The target is a RidA family protein from a Clostridiales bacterium, possibly one domain of it.

Target sequence: MKREIIQLEEANSVAPVSPAVRVGDLIFVSGQVGFDNHNKCYYGDDIETQARGAMENLKEVLEASGSDMDHLVKVSIYLTDINDFPVVNGIYKEYIHEPYPARICYGIADIFIGGLVEIEAVAVTGD

Starting nanobody, numbered sequentially along the chain: EVQLVESGGGTVQPGGSLRLSCEVSGTNVGLLVSGWDRQAPGKQRELVATIKIRDKTEYADSVKGRFAISRDKDKNTVYLEMNNLKPEDTAVYYCDVLVPKYRGYEATRSWGQGTQVTVSS

Structure prediction before any mutation:
């Protein structure tokens, strides 16, 4: 199977990463943080604002990939403080509805750029 | 464009204190990773202190308990409080910010020109 590289308008950076890669019906989405691509900074310094931003960024990448939030297979959530999970889970429920994808959530030591939450996903194309 | 201007350096005696300031423009320090590095003559630049989002701080072992990093979001300024200074703290001190780019997958570090701290009798 051939890989299709998904690109976004602002994706002219030198970073060695694609926003997503599509292989057949599967879409592998790079980690999304609560980063505001317009203002070149995080949306805010609290978990609610960053989690909402991360979900909006995930939605944007999925839609550019020929998918959407209703076609998620697996979601992986990484938190610099696992105690943020109840807030993140509340926001998650605003974006992701039944039937739910597979999910994991980990507390990790750090997110390189100082973020509070990062979300990666696998999805299938929408029909 | 991101610009950083350090100030507050000077000469002090051992046991003395200084407060370094770093005024930042072109970005919001409250939403970034910021820090202080130092370089003594003939030595490699070393990380001294880091302040992250939510004001999480980390310090080099050589300065723990003596130095404190902080920031003032209203003044867009990062500070380094340096107490109980020792001759080995003599160095040029640089402020830096790590500016995220490209959906947060990439970052560029920007530095100021530095401020001299000299600890001598």
């Amino acid at each position: 199977m051939k890989r299709e590289i998904i690109q976004l308008e602002e994706a002219n950076s030198v970073a060695p990463v694609s926003p997503a890669v599509r292989v057949g019906d599967l879409i592998f989405v790079s980690g999304q943080v609560g980063f505001d691509n317009h203002n070149k900074c995080y949306y805010g310094d609290d978990i609610e604002t960053q989690a909402r931003g991360a979900m909006e960024n995930l939605k944007e990448v999925l839609e550019a990939s020929g998918s959407d939030m209703d076609h998620l297979v697996k979601v992986s959530i990484y938190l610099t403080d696992i105690n943020d999970f109840p807030v993140v889970n509340g926001i998650y429920k605003e974006y992701i509805h039944e039937p739910y994808p597979a999910r994991i959530c980990y507390g990790i030591a750090d997110i390189f750029i100082g973020g509070l939450v990062e979300i990666e996903a696998v999805a299938v194309t929408g029909d | 464009e991101v610009q950083l201007v350090e100030s507050g350096g000077g000469t002090v005696q051992p046991g003395g204190s200084l407060r370094l300031s770093c005024e930042v423009s072109g970005t919001n320090v409250g939403l970034l990773v910021s820090g202080w590095d130092r370089q003594a003559p003939g030595k490699q630049r070393e990380l001294v202190a880091t302040i992250k989002i939510r004001d999480k701080t980390e310090y080099a072992d050589s300065v723990k308990g003596r130095f404190a990093i902080s920031r003032d979001k209203d003044k867009n300024t990062v500070y380094l409080e340096m107490n109980n200074l020792k001759p080995e703290d003599t160095a040029v001190y640089y402020c830096d910010v790590l500016v995220p780019k490209y959906r947060g997958y990439e970052a560029t570090r920007s530095w100021g020109q530095g401020t001299q701290v000299t600890v001598s009798s």

Every structure and binding outcome here is a computed prediction, not a measurement.

## Step 1: CDR2 and CDR3

Is the I53V, P100L, Y102A, E106D variant better, worse or tied with the starting design, our first baseline?

Result: A predicted tie.

Val53 keeps isoleucine's contacts, and Leu100 additionally reaches target Cys41 and Tyr42. Ala102 loses target Glu10, while the shorter Asp106 loses a hydrogen bond to target Ser13. Gains and losses may cancel.

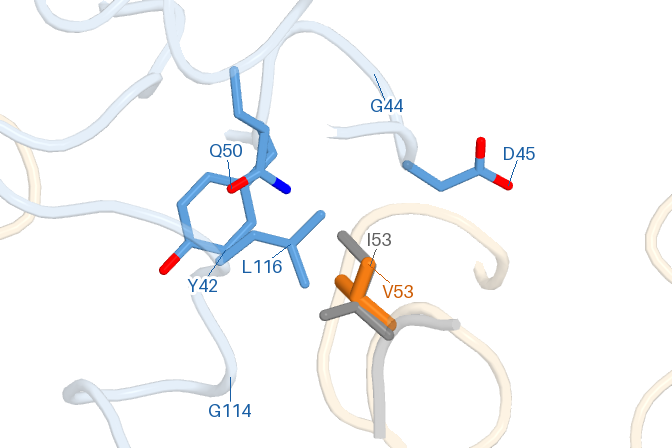
I53V near target Tyr42, Asp45 and Leu116, with the old side chain gray, the new orange and target residues blue. Only one of the repeated predictions is pictured each time, with dashes for its possible hydrogen bonds; the text goes by what most predictions agree on, which may be fewer bonds.

## Step 2: All three loops

What is the verdict on L31I, K52R, L98T and Y105R: tighter, looser or the same?

Result: Far looser, by prediction.

No reliable pose emerges. In the baseline, CDR3's Tyr105 rests on target Val17 and Ser30 and hydrogen-bonds to Gln32. A charge may suit that partly nonpolar site poorly, though any of the four mutations could be responsible.

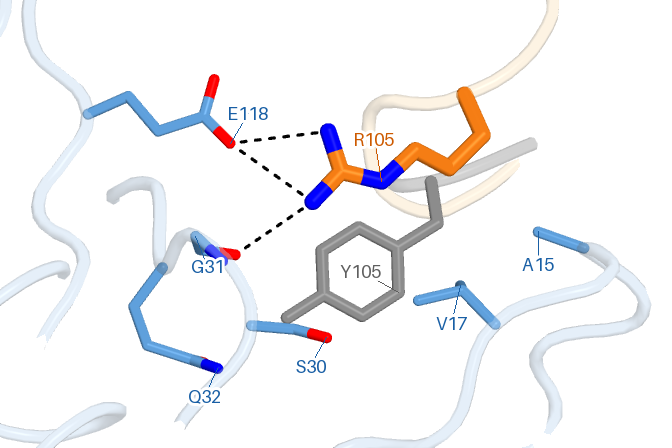
Y105R near target Val17, Ser30 and Gln32.

## Step 3: CDR1 and CDR3

Are G30Y, L31M and P100A expected to keep, gain or lose binding?

Result: Likely to keep it.

Tyr30, like glycine, only grazes target Asp45. Met31 trades target Cys41 for Tyr42, and Ala100 retains Phe35 and Ile113 while adding Tyr42. These modest nonpolar exchanges appear tolerated.

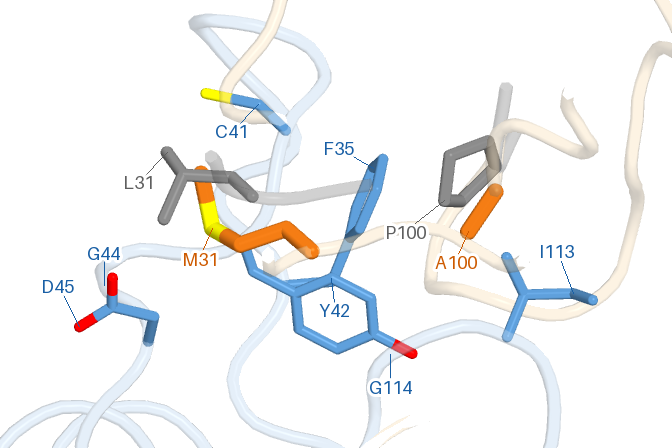
P100A and L31M near target Phe35, Tyr42 and Ile113.

## Step 4: CDR2 and CDR3

Should we expect R54F, Y105E and E106F to leave binding intact or change it?

Result: A large predicted change for the worse.

The variant has no dependable pose. Phenylalanine cannot replace the salt bridge from CDR2's Arg54 to target Asp84, and position 105 again receives a charge. Either could contribute.

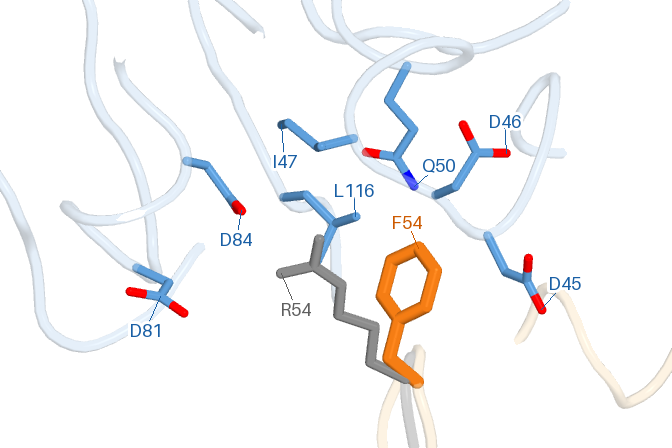
R54F, laid onto the baseline's pose, near target Asp81, Asp84 and Leu116.

## Step 5: All three loops

Would L31H, I53L and R103Y bind any differently from the baseline?

Result: Essentially no differently in the model.

His31 gains hydrogen bonds to target Tyr42's backbone, while it and Leu53 lose Asp45. Tyr103 exchanges a salt bridge with target Glu60 for a hydrogen bond to Glu9, possibly an even trade.

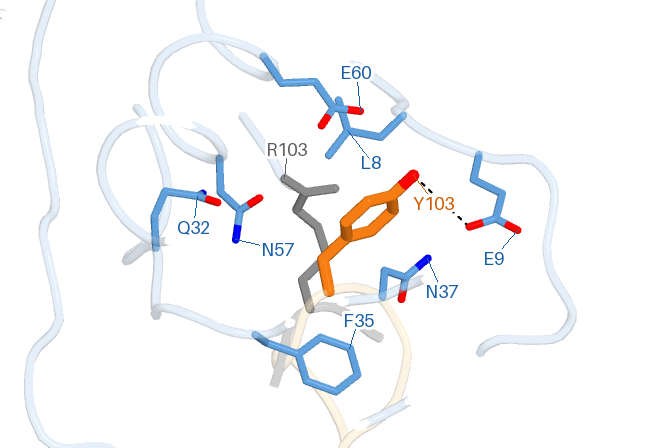
R103Y near target Leu8, Glu9, Asn37 and Glu60.

## Step 6: CDR3

Does the Y105L, E106Y pair rank better, worse or tied?

Result: Predicted better, and it becomes the baseline.

Leu105 gives up tyrosine's hydrogen bond to target Gln32 and settles against Val17 and Pro19. Tyr106 loses glutamate's bond to target Ser13 but lies against Ala15 and Pro16. This nonpolar target loop seems to favor hydrophobic packing, although neither mutation is tested alone.

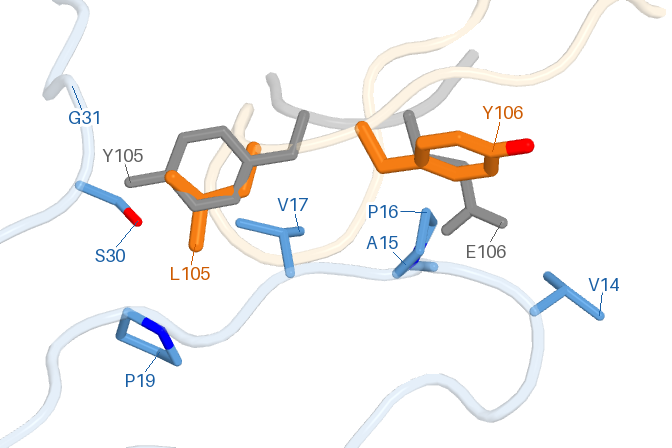
Y105L and E106Y near target Ala15, Pro16, Val17 and Pro19.

## Step 7: CDR1 and CDR2

Do N28R, L31S and K52R make binding tighter, looser or the same?

Result: Predicted to be about the same.

Arg28 newly hydrogen-bonds to target Tyr42's backbone. Ser31 replaces some of leucine's packing with hydrogen bonds to target Asp45, Gln50 and Gly115, and Arg52 preserves the salt bridge to Asp110. Framework Lys73 loses its bridge to target Asp45, perhaps offsetting the gains.

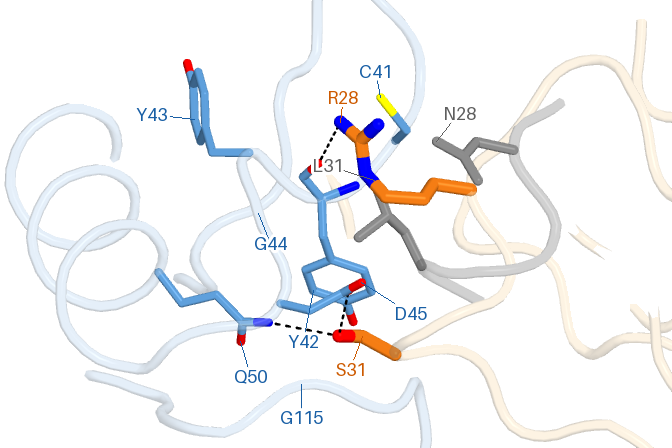
L31S and N28R near target Tyr42, Asp45, Gln50 and Gly115.

## Step 8: CDR3

Will K101L, G104L, Y106D and T108E keep, gain or lose binding?

Result: Likely to lose a great deal.

Positions 101 and 108 make no lasting contact before or after. Leu104 presses on target Val33, Phe35, Tyr42 and Ile113, while Asp106 loses Pro16. Crowding at 104, or a charge replacing the ring at 106, may be costly.

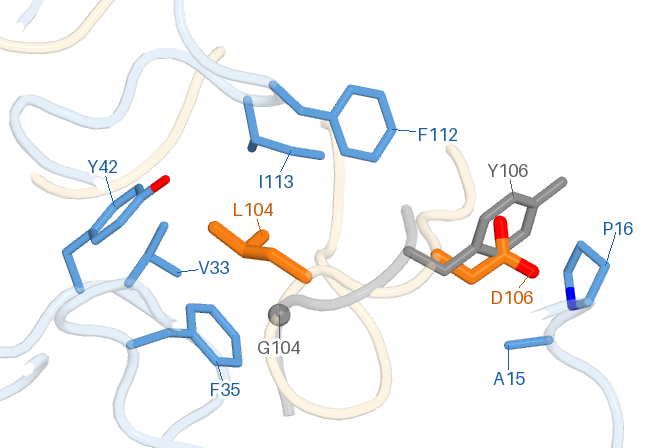
Y106D and G104L near target Ala15, Pro16, Phe35 and Ile113.

## Step 9: CDR1 and CDR3

Should N28K, G30S, Y102G and G104L leave binding intact or change it?

Result: The prediction changes for the worse.

Lys28 and Ser30 contribute little contact. Gly102 surrenders tyrosine's packing on target Ala11, Val17 and Pro19. The pose shifts, and Leu104 now meets target Pro19 while Leu105 loses its hold. Both the missing ring and the added bulk could unsettle CDR3.

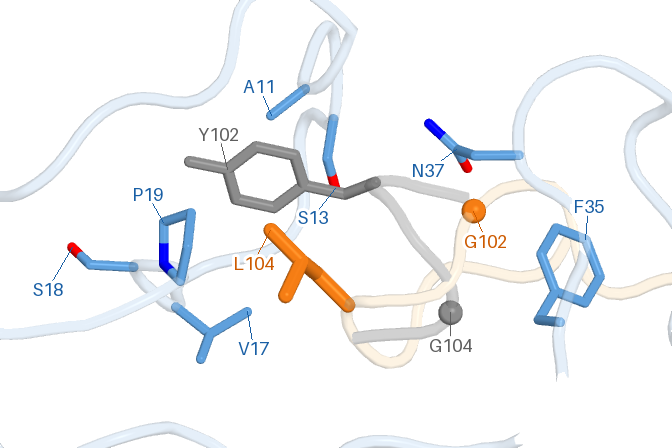
Y102G and G104L near target Ala11, Val17, Pro19 and Phe35.

## Step 10: CDR1 and CDR2

Would L31S, K52R and I53P bind differently from the baseline?

Result: Yes, far more strongly by prediction, and all three carry forward.

Ser31 repeats its step 7 hydrogen bonds. Where isoleucine touched target Asp45 and Leu116, Pro53 sits against Gly114 and Gly115. Arg52 touches target Asp110 without a salt bridge, and Arg54 gains one with Asp81.

Step 7 shared L31S and K52R yet tied, suggesting that proline's compact, rigid ring helps in this combination. That step also included N28R, so the comparison is imperfect.

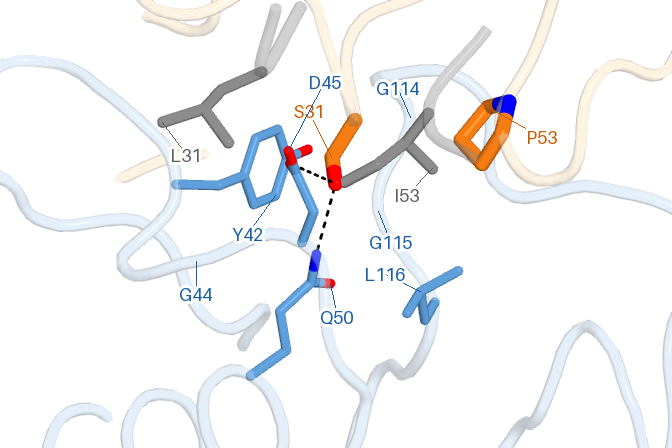
L31S and I53P near target Asp45, Gln50, Gly114 and Gly115.

## Step 11: CDR2 and CDR3

Is K56S with L105A better, worse or tied?

Result: Predicted far worse.

Ser56 loses lysine's salt bridge to target Asp110. Ala105 keeps target Val17 and gains a backbone hydrogen bond to Gly31, but loses Pro19. Charge pairing and nonpolar bulk disappear together, so both may matter.

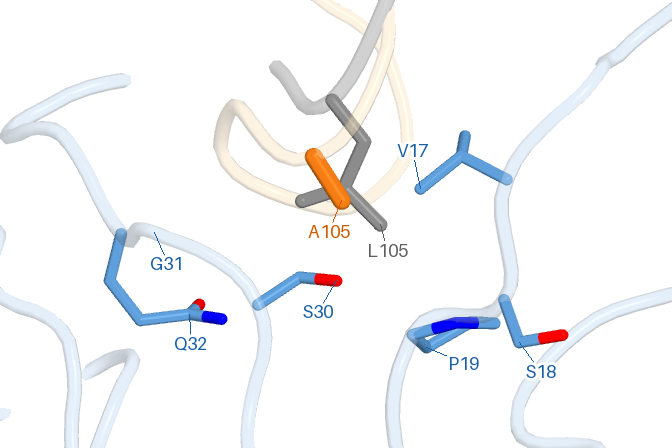
L105A near target Val17, Pro19 and Gly31.

## Step 12: CDR2 and CDR3

Are K56N and R103N tighter, looser or the same?

Result: Looser in the model.

Asn56 also forfeits the bridge to target Asp110. Asn103 hydrogen-bonds to target Gln32, Val33 and Asn37 but loses arginine's bridges to Glu9 and Glu60. Since step 5 tolerated losing Arg103, in a different background, Lys56 may be the more important charge.

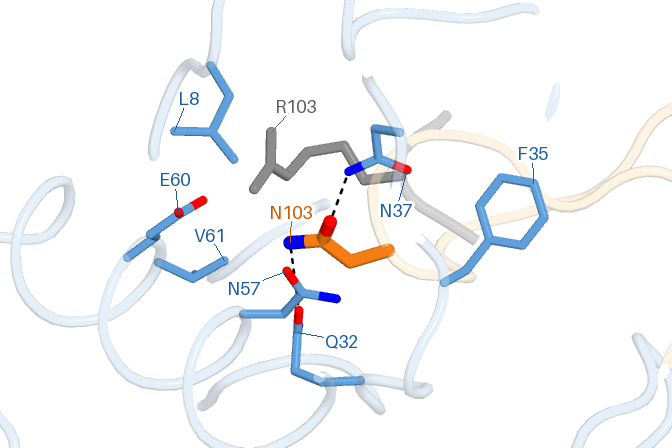
R103N near target Gln32, Asn37, Asn57 and Glu60.

## Step 13: CDR1 and CDR2

Are N28R and E58N expected to keep, gain or lose binding?

Result: Likely to keep it.

Asn28 only brushed target Cys41, whereas Arg28 packs against it and hydrogen-bonds to the backbone of Tyr42 and Tyr43. Position 58 makes no stable contact either way. The added bonds do not explain the tie.

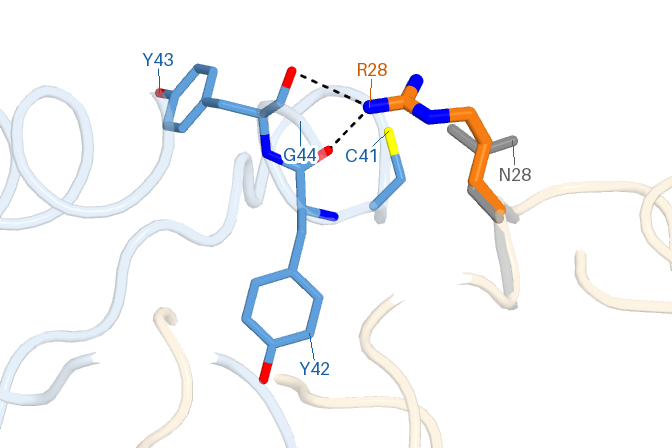
N28R near target Cys41, Tyr42 and Tyr43.

## Step 14: All three loops

Should we expect N28R, E58N, K101T and G104A to leave binding intact or change it?

Result: A predicted change for the better, and all four join the baseline.

Positions 28 and 58 behave as in step 13, which points to K101T, G104A or both. Thr101 merely skims target Asn12, while Ala104 packs against Phe35, which glycine only grazed. A methyl group may fit where the leucine of steps 8 and 9 was too large.

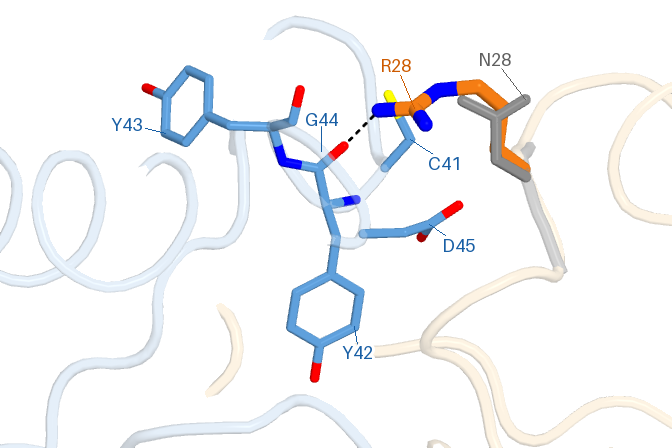
N28R near target Cys41, Tyr42, Tyr43 and Asp45.

## Step 15: CDR1 and CDR3

Would G26E, P100Y and Y102H bind any differently?

Result: Yes, far more weakly by prediction.

Glu26 remains peripheral. Tyr100 adds target Asn37 and Ile113, but Ala104 loses Phe35. His102 hydrogen-bonds to target Asn12's backbone while losing Glu9, Ala15, Val17 and Pro19. Reduced coverage of that loop, or crowding at 100, may be responsible.

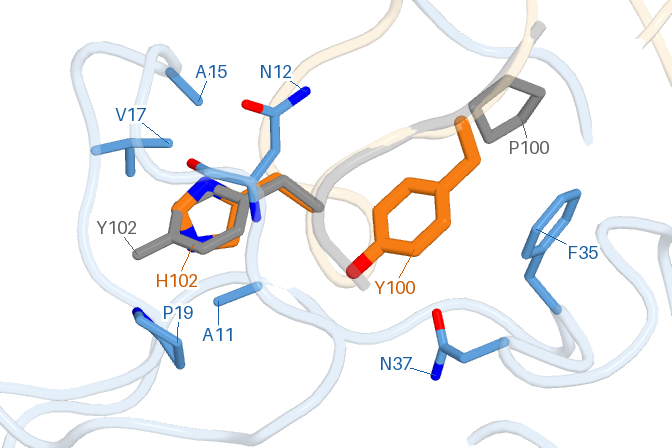
Y102H and P100Y near target Ala11, Asn12, Val17 and Phe35.

## What this target wants

The best design comes from step 14 and is predicted to bind far better than the start. It carries N28R, L31S, K52R, I53P, E58N, K101T, G104A, Y105L and E106Y.

Final sequence: EVQLVESGGGTVQPGGSLRLSCEVSGTRVGSLVSGWDRQAPGKQRELVATIRPRDKTNYADSVKGRFAISRDKDKNTVYLEMNNLKPEDTAVYYCDVLVPTYRALYATRSWGQGTQVTVSS

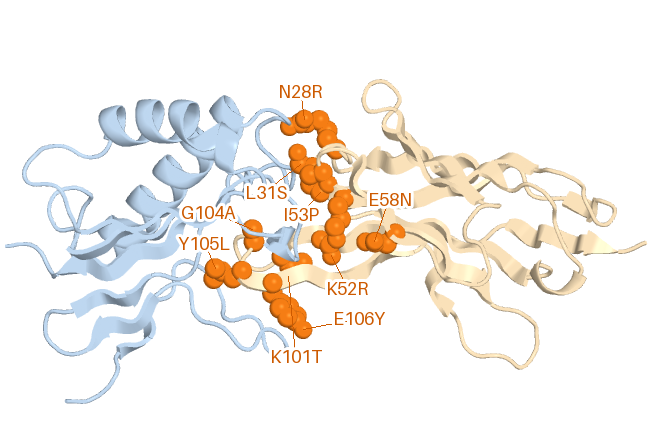
The final complex, with the target pale blue, the binder pale orange and changed side chains as orange spheres.

In CDR3, the predictions favor aromatic Tyr102 and Tyr106 and hydrophobic Leu105 over the target's Ala15 to Pro19 stretch, with compact Pro100 and Ala104 against its Phe35. Arg103 pairs with target Glu60 but may be replaceable.

In CDR1 and CDR2, they favor small, polar Ser31 near target Asp45 and Gln50, combined with Pro53 against Gly114 and Gly115. Positive Arg54 and Lys56 complement target Asp81, Asp84 and Asp110.

The predictions discourage charge or a very small residue at binder position 105, bulk at 104, and removal of the charges at 54 and 56, though each was tested alongside other mutations. Extra hydrogen bonds did not reliably improve predicted binding.